User: What chemical problem does this site on holo-[acyl-carrier-protein] synthase pose for a nanobody? Numbering is sequential along each chain.

Target: MIRAIGVDIADLSRLKKVWQKHPERFLYRHFTPEEIKYCRAKIDPLESIAARFAAKEAFQKCWPENHGWQDVWVEMEGVKPKLKFSAKITKAMQEDNLVAHLSLSHDKDHAIAMVVLEELV

Starting nanobody: QVQLQESGGGLVQAGGSLRLSCAASGRDFFLFRMGWYRQAPGKERELVATISILESQQYADSVRGRFTIARDNAKNTVYLQMNSLNPEDTAVYYCNADDSSFPSDKEEKYWGQGTQVTVSS

Modelled complex:
């Protein structure tokens, strides 16, 4: 049963401006070291960073409790991106029998993330 | 260490408009999710609108289509344009800065003192 859906669109030009203003602080405030390492290895790091920012925002829109940027991150399982969570969020999801599904897409100007929160029966 | 000062509240007739401003002092305004909340007498404080550091916007259903949140990072200011006001919008409006970044269960939230909005019928 679908509990909630979150969607976010990240504008690449706006992200570039924020990132350029304080490159280290922007990155380390919003992303894990592993996310940063992965994205910097890409041909276009901006797209990968924007997609992950959108993923965290999309999750925030469907999660009922406040949390930090480092409580939610993206890991690749093969070619598929997956959301991962801190112990606090993982425990809350297990207590309510929830799983999260992530889909990412982008074009030259935007990255989009969709999160579906599913309640397992 | 952020201080928030709201302005622009007042008395307005139903159907009218107001623009609230929130001036932030302190560092790193551009890294905060900003928001507006409101509290009517005898009610709990409720979310009105939020804006991410990339200007992605979220609204309460009761204000969607009537209110617009915006930020100006050069001026360290967040705005709430309120159109088509009705008496149910009467409340004290609070500006919020949310720094729930970095790796902790701590949530650092900053609030202004509030500005009164009164909508007469």
């Amino acid at each position: 049963m679908i509990r909630a859906i979150g969607v976010d669109i990240a504008d690449l030009s706006r992200l570039k401006k924020v990132w350029q203003k304080h490159p280290e602080r922007f990155l380390y405030r919003h992303f894990t070291p592993e996310e940063i390492k992965y994205c910097r290895a890409k041909i276009d790091p901006l797209e990968s960073i924007a997609a992950r920012f959108a993923a965290k925002e999309a999750f925030q829109k469907c999660w009922p409790e406040n949390h930090g940027w480092q409580d939610v991150w993206v890991e690749m399982e093969g070619v598929k991106p997956k959301l991962k969570f801190s112990a606090k969020i993982t425990k809350a999801m297990q207590e309510d029998n929830l799983v999260a599904h992530l889909s990412l897409s982008h074009d030259k100007d935007h990255a989009i993330a969709m999160v579906v929160l599913e309640e397992l029966v | 260490q952020v201080q928030l000062q709201e302005s622009g509240g007042g008395l307005v007739q139903a159907g009218g408009s107001l623009r609230l401003s929130c001036a932030a002092s302190g560092r790193d305004f551009f890294l905060f999710r900003m928001g507006w909340y409101r509290q009517a007498p005898g009610k709990e404080r409720e979310l009105v609108a939020t804006i991410s550091i990339l200007e992605s916007q979220q609204y309460a259903d009761s204000v969607r289509g009537r209110f617009t949140i915006a930020r100006d990072n050069a001026k360290n200011t967040v705005y709430l344009q309120m159109n088509s006001l009705n008496p149910e919008d009467t409340a004290v409006y609070y500006c919020n800065a949310d720094d729930s970044s970095f790796p902790s269960d701590k949530e650092e939230k900053y609030w202004g003192q509030g500005t009164q909005v009164t909508v007469s019928s």

Advisor: The site mixes oily and charged surfaces. The target's Leu15, Val18, Phe26 and Phe53 lie among basic residues such as Arg14, Arg25, Arg29 and Lys61 and the acids Asp8 and Glu57. A binder has to cover nonpolar surface without stranding charges. All structures and binding effects here are computed, not measured.

User: Claim: the Phe30Ile + Ser56Asn candidate and the starting nanobody are predicted to bind about equally. True or false?

Advisor: False; the candidate is predicted to bind better and becomes the best design so far. In CDR1, Ile30 keeps phenylalanine's contacts with target Val18 and Lys21 but leaves His22. In CDR2, Ser56 hydrogen-bonds to target Asp8, whereas the longer Asn56 reaches the backbone of Ile9. Either change could be responsible.

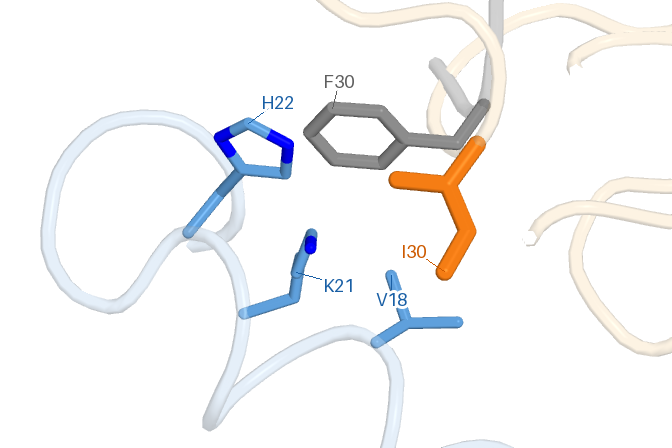
Phe30Ile beside target Val18, Lys21 and His22, with the old side chain gray, the new one orange and target residues blue. Throughout, dashed lines are the polar contacts of just the one model drawn; some don't hold up in repeat predictions, and the text doesn't count them.

User: Does Arg33Leu + Asn56Ile + Phe102Ser gain or lose predicted affinity compared with the best design so far?

Advisor: It loses a great deal and is dropped. No reliable binding arrangement emerges, so the new contacts are unknown. Leucine cannot reproduce Arg33's salt bridge to target Glu57, nor isoleucine Asn56's hydrogen bond to Ile9. Those losses plausibly matter more than Phe102, which only grazes target Gly68.

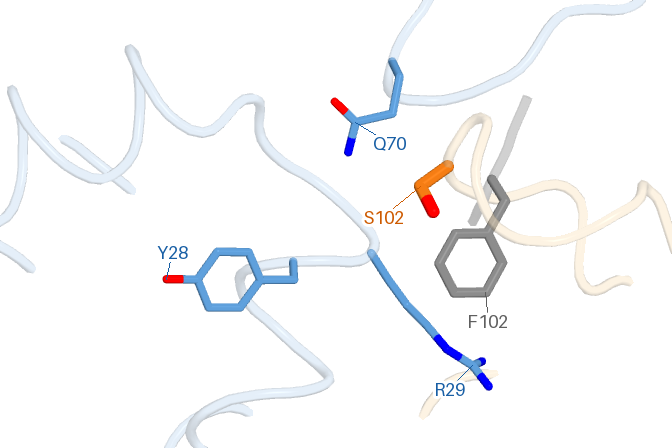
Phe102Ser, laid onto the earlier design's pose, near target Tyr28, Arg29 and Gln70.

User: Is Ser100Arg + Phe102Pro + Glu107Val expected to let the binder engage the target more strongly?

Advisor: Yes, more strongly, and all three CDR3 changes carry forward. Where Ser100 only skims the surface, Arg100 forms a salt bridge with target Glu57, lies along Gln60, Gly68 and Trp69, and hydrogen-bonds to His67 and the Trp69 backbone. Pro102 meets target Gln70, and Val107 rests on Asn66 and His67, where glutamate has no lasting contact. Arginine's reach looks useful, though the credit is shared.

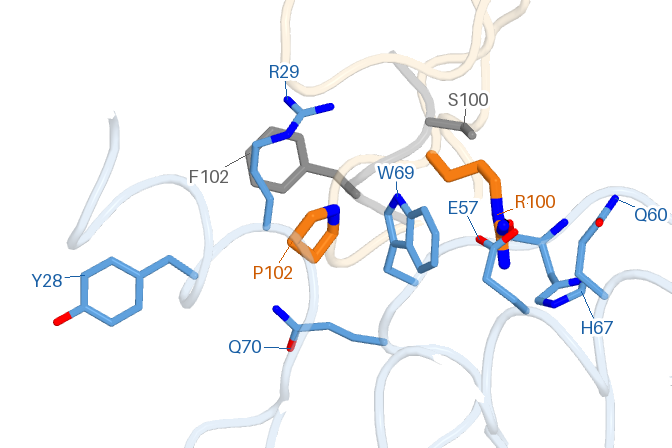
Ser100Arg and Phe102Pro with target Arg29, Glu57, Gln60, His67, Trp69 and Gln70.

User: What is the expected binding outcome of Leu54Asn + Glu55Met + Asn56Tyr + Ser101Pro?

Advisor: Probably much weaker binding, so it is set aside. Asn54 gains a hydrogen bond to the target's Asp11 backbone but gives up leucine's contacts with Arg14, Leu15 and Phe53. Met55 still touches target Arg14, while Tyr56 trades Ile9 for Lys61. Pro101 loses serine's hydrogen bond to target Arg29, and the binder's Arg100 lets go of Glu57. The damage seems spread over both loops.

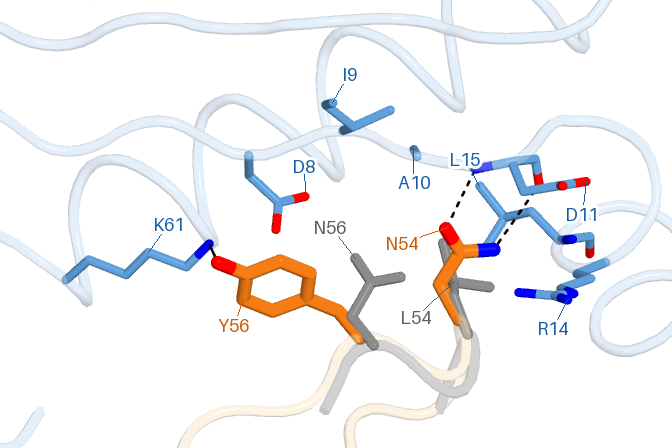
Leu54Asn and Asn56Tyr with target Ile9, Ala10, Asp11, Arg14, Leu15 and Lys61.

User: True or false: Glu55Gly + Ser101Pro strengthens predicted binding.

Advisor: False; predicted binding gets weaker, and neither change stays. Gly55 has no side chain to lay against target Arg14. Pro101 again loses the bond to target Arg29, and the neighboring Arg100 again loses its Glu57 salt bridge. That repetition suggests proline's rigid backbone disturbs CDR3 here.

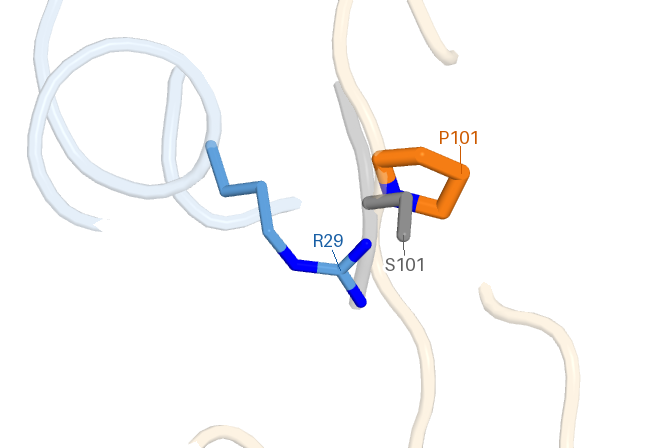
Ser101Pro beside target Arg29.

User: Claim: Leu31Phe + Leu54Asp + Gln58Glu + Ser101Gly leaves predicted binding about equal. True or false?

Advisor: False; it is predicted to bind better and becomes the best design so far. Phe31 keeps leucine's contacts with target His22, Phe26 and Arg29 and adds Val18, Arg25 and His30, suggesting room for a broad ring. Glu58 turns a faint contact with target Lys61 into a salt bridge. Asp54 gives up some nonpolar contact for a hydrogen bond to the target's Asp11 backbone, and Gly101 loses the Arg29 bond. The net gain does not mean every change helps.

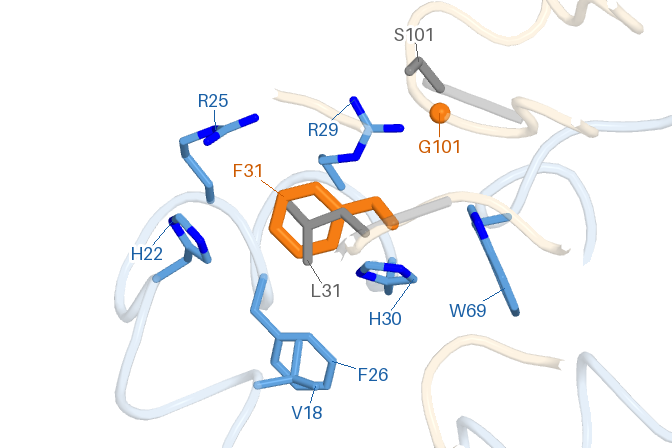
Leu31Phe and Ser101Gly with target Val18, His22, Arg25, Phe26, Arg29, His30 and Trp69.

User: Explain whether Phe31Tyr + Arg33Ser + Arg100Asn + Ser104Val gains or loses predicted affinity.

Advisor: It loses heavily and is discarded. The prediction settles on no trustworthy pose. Both binder arginines that pair with target Glu57 are gone, as is the hydroxyl through which Ser104 bonds to target Asp71. Tyr31 also adds a polar group to a closely surrounded ring. Leaving Glu57 unpartnered is a plausible cause, but the effects cannot be separated.

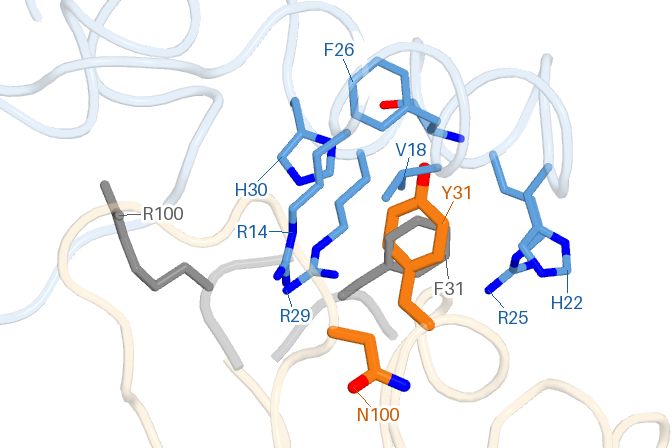
Phe31Tyr and Arg100Asn with target Val18, His22, Arg25, Phe26, Arg29 and His30.

User: Will Ile53Gly + Lys109Arg give stronger predicted engagement?

Advisor: No, far weaker, so the best design so far stands. The binder's Ile53 sits against target His30 and Phe53, while glycine merely brushes Val18. Next door, Asp54 loses its bond to target Asp11. Arg109 makes fuller contact with target Asn66 than lysine does, but that apparently cannot offset a gap over the aromatic patch.

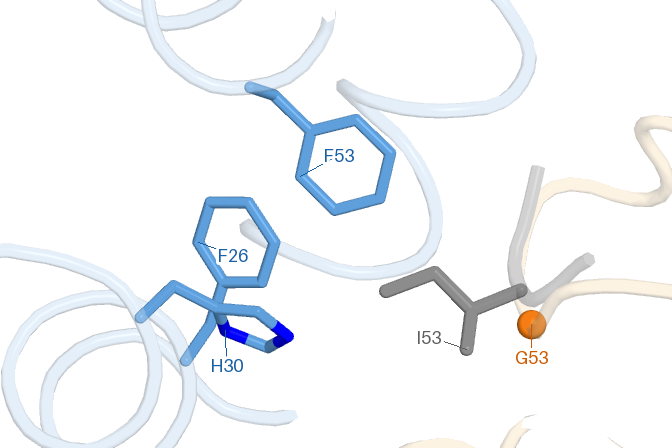
Ile53Gly with target Phe26, His30 and Phe53.

User: What binding outcome is expected from Asn56Ser + Gly101Ser + Lys109Glu?

Advisor: Probably diminished binding, and it is not kept. Asn56 here hydrogen-bonds to both target Asp8 and the Ile9 backbone, and serine seems too short to hold that arrangement. Ser101 regains its bond to target Arg29, and position 109 stays marginal. The binder's Arg33 also loses its Glu57 salt bridge, which may contribute.

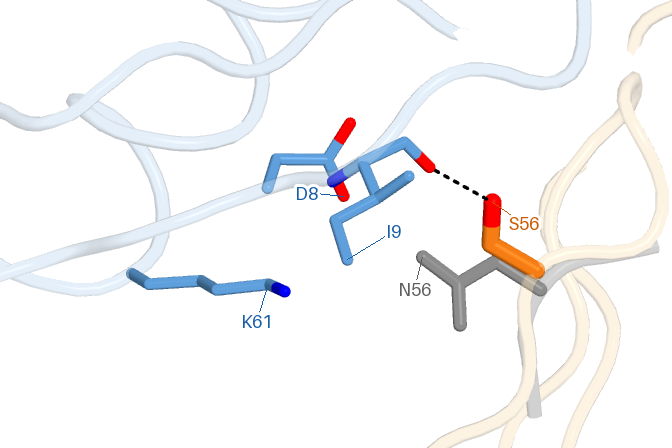
Asn56Ser with target Asp8, Ile9 and Lys61.

User: True or false: Ile53Val + Pro102Glu + Val107Ser is predicted to strengthen binding.

Advisor: False; predicted binding weakens, and the candidate is dropped. Val53 still meets target Phe53 but exchanges His30 for Val18. Glu102 forms no salt bridge with target Arg29 and mostly loses proline's contact there. Ser107 retains little of valine's hold on target His67. Each change removes nonpolar surface, which may explain the decline.

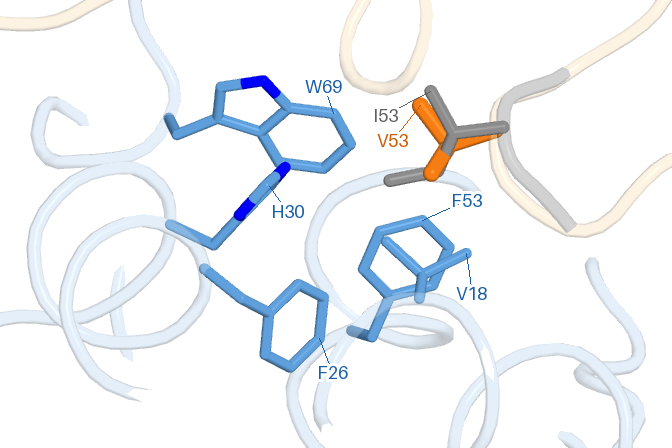
Ile53Val with target Val18, Phe26, His30, Phe53 and Trp69.

User: Claim: Arg100Phe + Gly101Thr is predicted to bind about as well as the best design so far. True or false?

Advisor: False; it is predicted to bind far worse and goes no further. Phe100 keeps the contact and backbone bond with target Trp69 but loses arginine's links to Glu57, Gln60, His67 and Gly68. Thr101 does settle against target Arg29. Bulk alone seems no substitute for a long, charged hydrogen-bond donor at position 100.

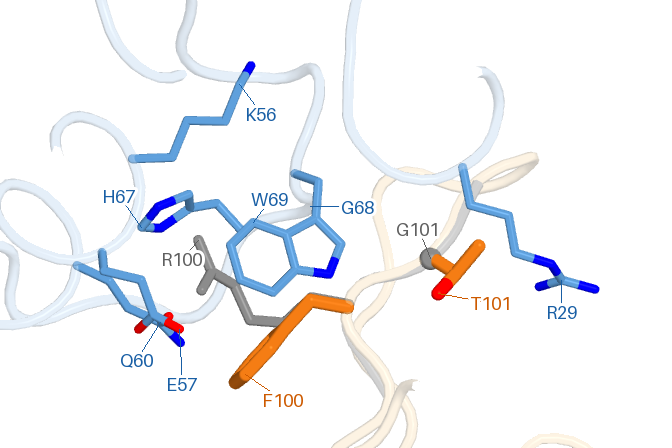
Arg100Phe and Gly101Thr with target Arg29, Glu57, Gln60, His67, Gly68 and Trp69.

User: Does Asp54Leu + Pro103Gly gain or lose affinity in the predictions?

Advisor: It gains predicted affinity and becomes the best design so far. The restored Leu54 gives up the bond to target Asp11 but covers Ala10 and Phe53 as well as Leu15, a good match for an oily side chain. Gly103 only grazes the target, yet its flexibility may let CDR3 resettle: Gly101 now pairs with the target's Trp69 backbone. Arg100 loses its Glu57 salt bridge, so that pairing appears dispensable.

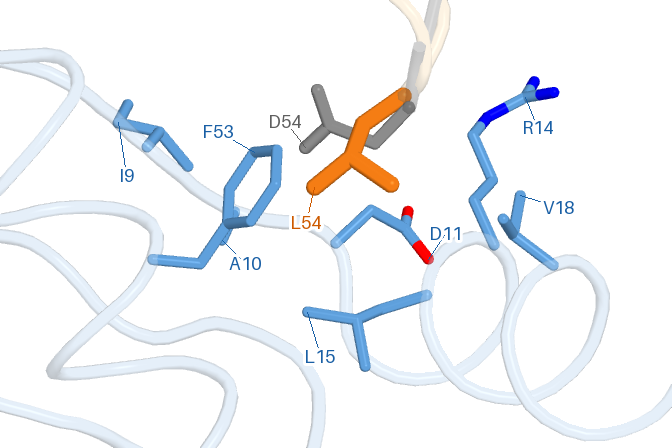
Asp54Leu with target Ala10, Asp11, Arg14, Leu15 and Phe53.

User: Should Arg27Asp + Ile30Tyr + Arg33Met + Ser104Arg let the binder engage more strongly?

Advisor: No, less strongly by prediction, so none is adopted. Asp27 removes a like-charge clash with target Arg25 but forms no salt bridge. Tyr30 loses isoleucine's contact with target Val18, and neither Met33 nor Arg104 finds a steady partner. Arg100 picks up target Glu57, but that may not make up for losing Arg33's salt bridge.

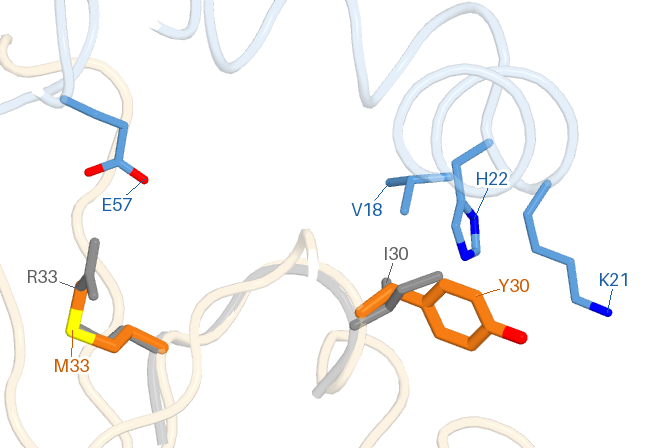
Ile30Tyr and Arg33Met with target Val18, Lys21, His22 and Glu57.

User: What is the expected outcome of Leu54Ile + Asp98Ser + Pro102Ala + Gly103Leu?

Advisor: Probably unchanged binding, so the best design so far stays. Ile54 covers the same target patch as leucine, plus Arg14. Ala102 keeps the backbone bond to target Gln70, and positions 98 and 103 contribute little contact before or after. Some Arg100 and Val107 contacts lapse, so small gains and losses may cancel.

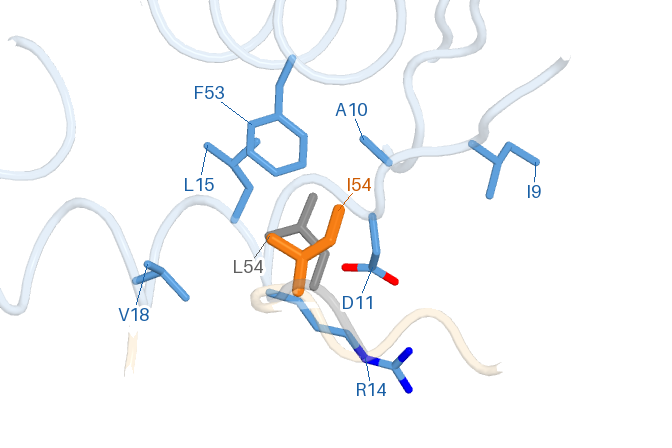
Leu54Ile with target Ala10, Arg14, Leu15 and Phe53.

User: True or false: Ile30Ala + Pro102Thr + Ser104Lys strengthens predicted binding.

Advisor: False; predicted binding is essentially unchanged, and the candidate is not taken forward. Thr102 preserves proline's contact with target Arg29 and backbone bond to Gln70. Lys104 loses only serine's faint contacts. Ala30 gives up most of isoleucine's contact with target Val18, Lys21 and His22, and the contacts do not explain why that costs so little.

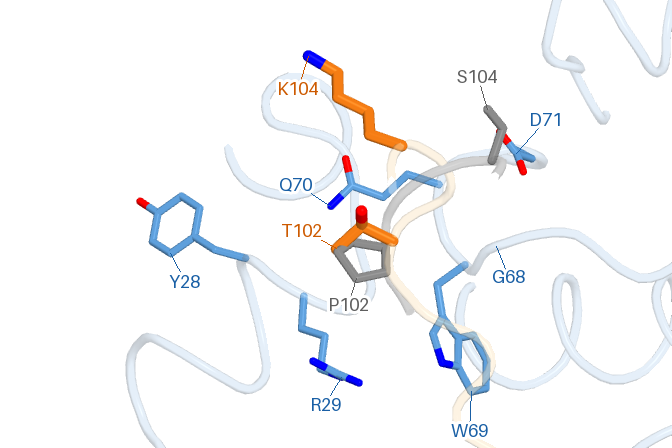
Pro102Thr and Ser104Lys with target Arg29, Gly68, Trp69, Gln70 and Asp71.

User: Claim: Leu54Asp + Asn56Ser leaves predicted binding about equal. True or false?

Advisor: False; it is predicted to bind worse and is set aside. Asp54 regains the bond to target Asp11 and still touches Leu15 and Phe53, but it leaves Ala10 and puts a charge beside oily groups. Ser56 loses asparagine's hydrogen bonds to target Asp8 and Ile9. Both observations agree with earlier candidates, though neither change is isolated.

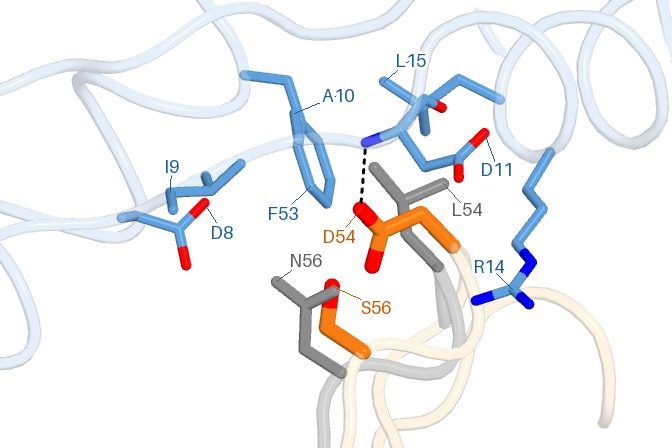
Leu54Asp and Asn56Ser with target Asp8, Ile9, Ala10, Asp11, Leu15 and Phe53.

User: Which design comes out best overall?

Advisor: The one produced by Asp54Leu + Pro103Gly, which is predicted to bind far better than the start, with a confidently modelled interface. Its net changes are Phe30Ile + Leu31Phe + Ser56Asn + Gln58Glu + Ser100Arg + Ser101Gly + Phe102Pro + Pro103Gly + Glu107Val.

Final nanobody: QVQLQESGGGLVQAGGSLRLSCAASGRDFIFFRMGWYRQAPGKERELVATISILENQEYADSVRGRFTIARDNAKNTVYLQMNSLNPEDTAVYYCNADDRGPGSDKVEKYWGQGTQVTVSS

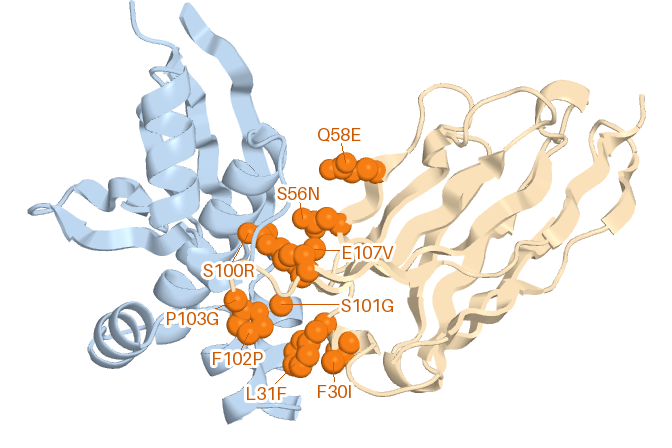
The final complex, with the target pale blue, the binder pale orange and side chains that differ from the start as orange spheres.

User: What does this target want from a binder?

Advisor: Since changes always come in groups, preferences at single positions are inferences. The predictions favor a nonpolar center: phenylalanine at binder position 31 among target Val18, Phe26 and His30, isoleucine at 53 against target Phe53, and leucine or isoleucine at 54 over target Ala10 and Leu15.

Around it they favor matched polar groups, with the binder's Arg33 facing target Glu57, Glu58 facing Lys61, and Asn56 bonding to Asp8 and the Ile9 backbone. In CDR3 they favor Arg100 along target Gln60 and the stretch from His67 to Trp69, with glycine at 101 and valine at 107. Binder positions 30 and 102 to 104 appear more tolerant.

They disfavor replacing Arg33 or Arg100 with uncharged residues, shrinking Ile53, putting proline at 101, and giving up the hydrogen bonds of Asn56.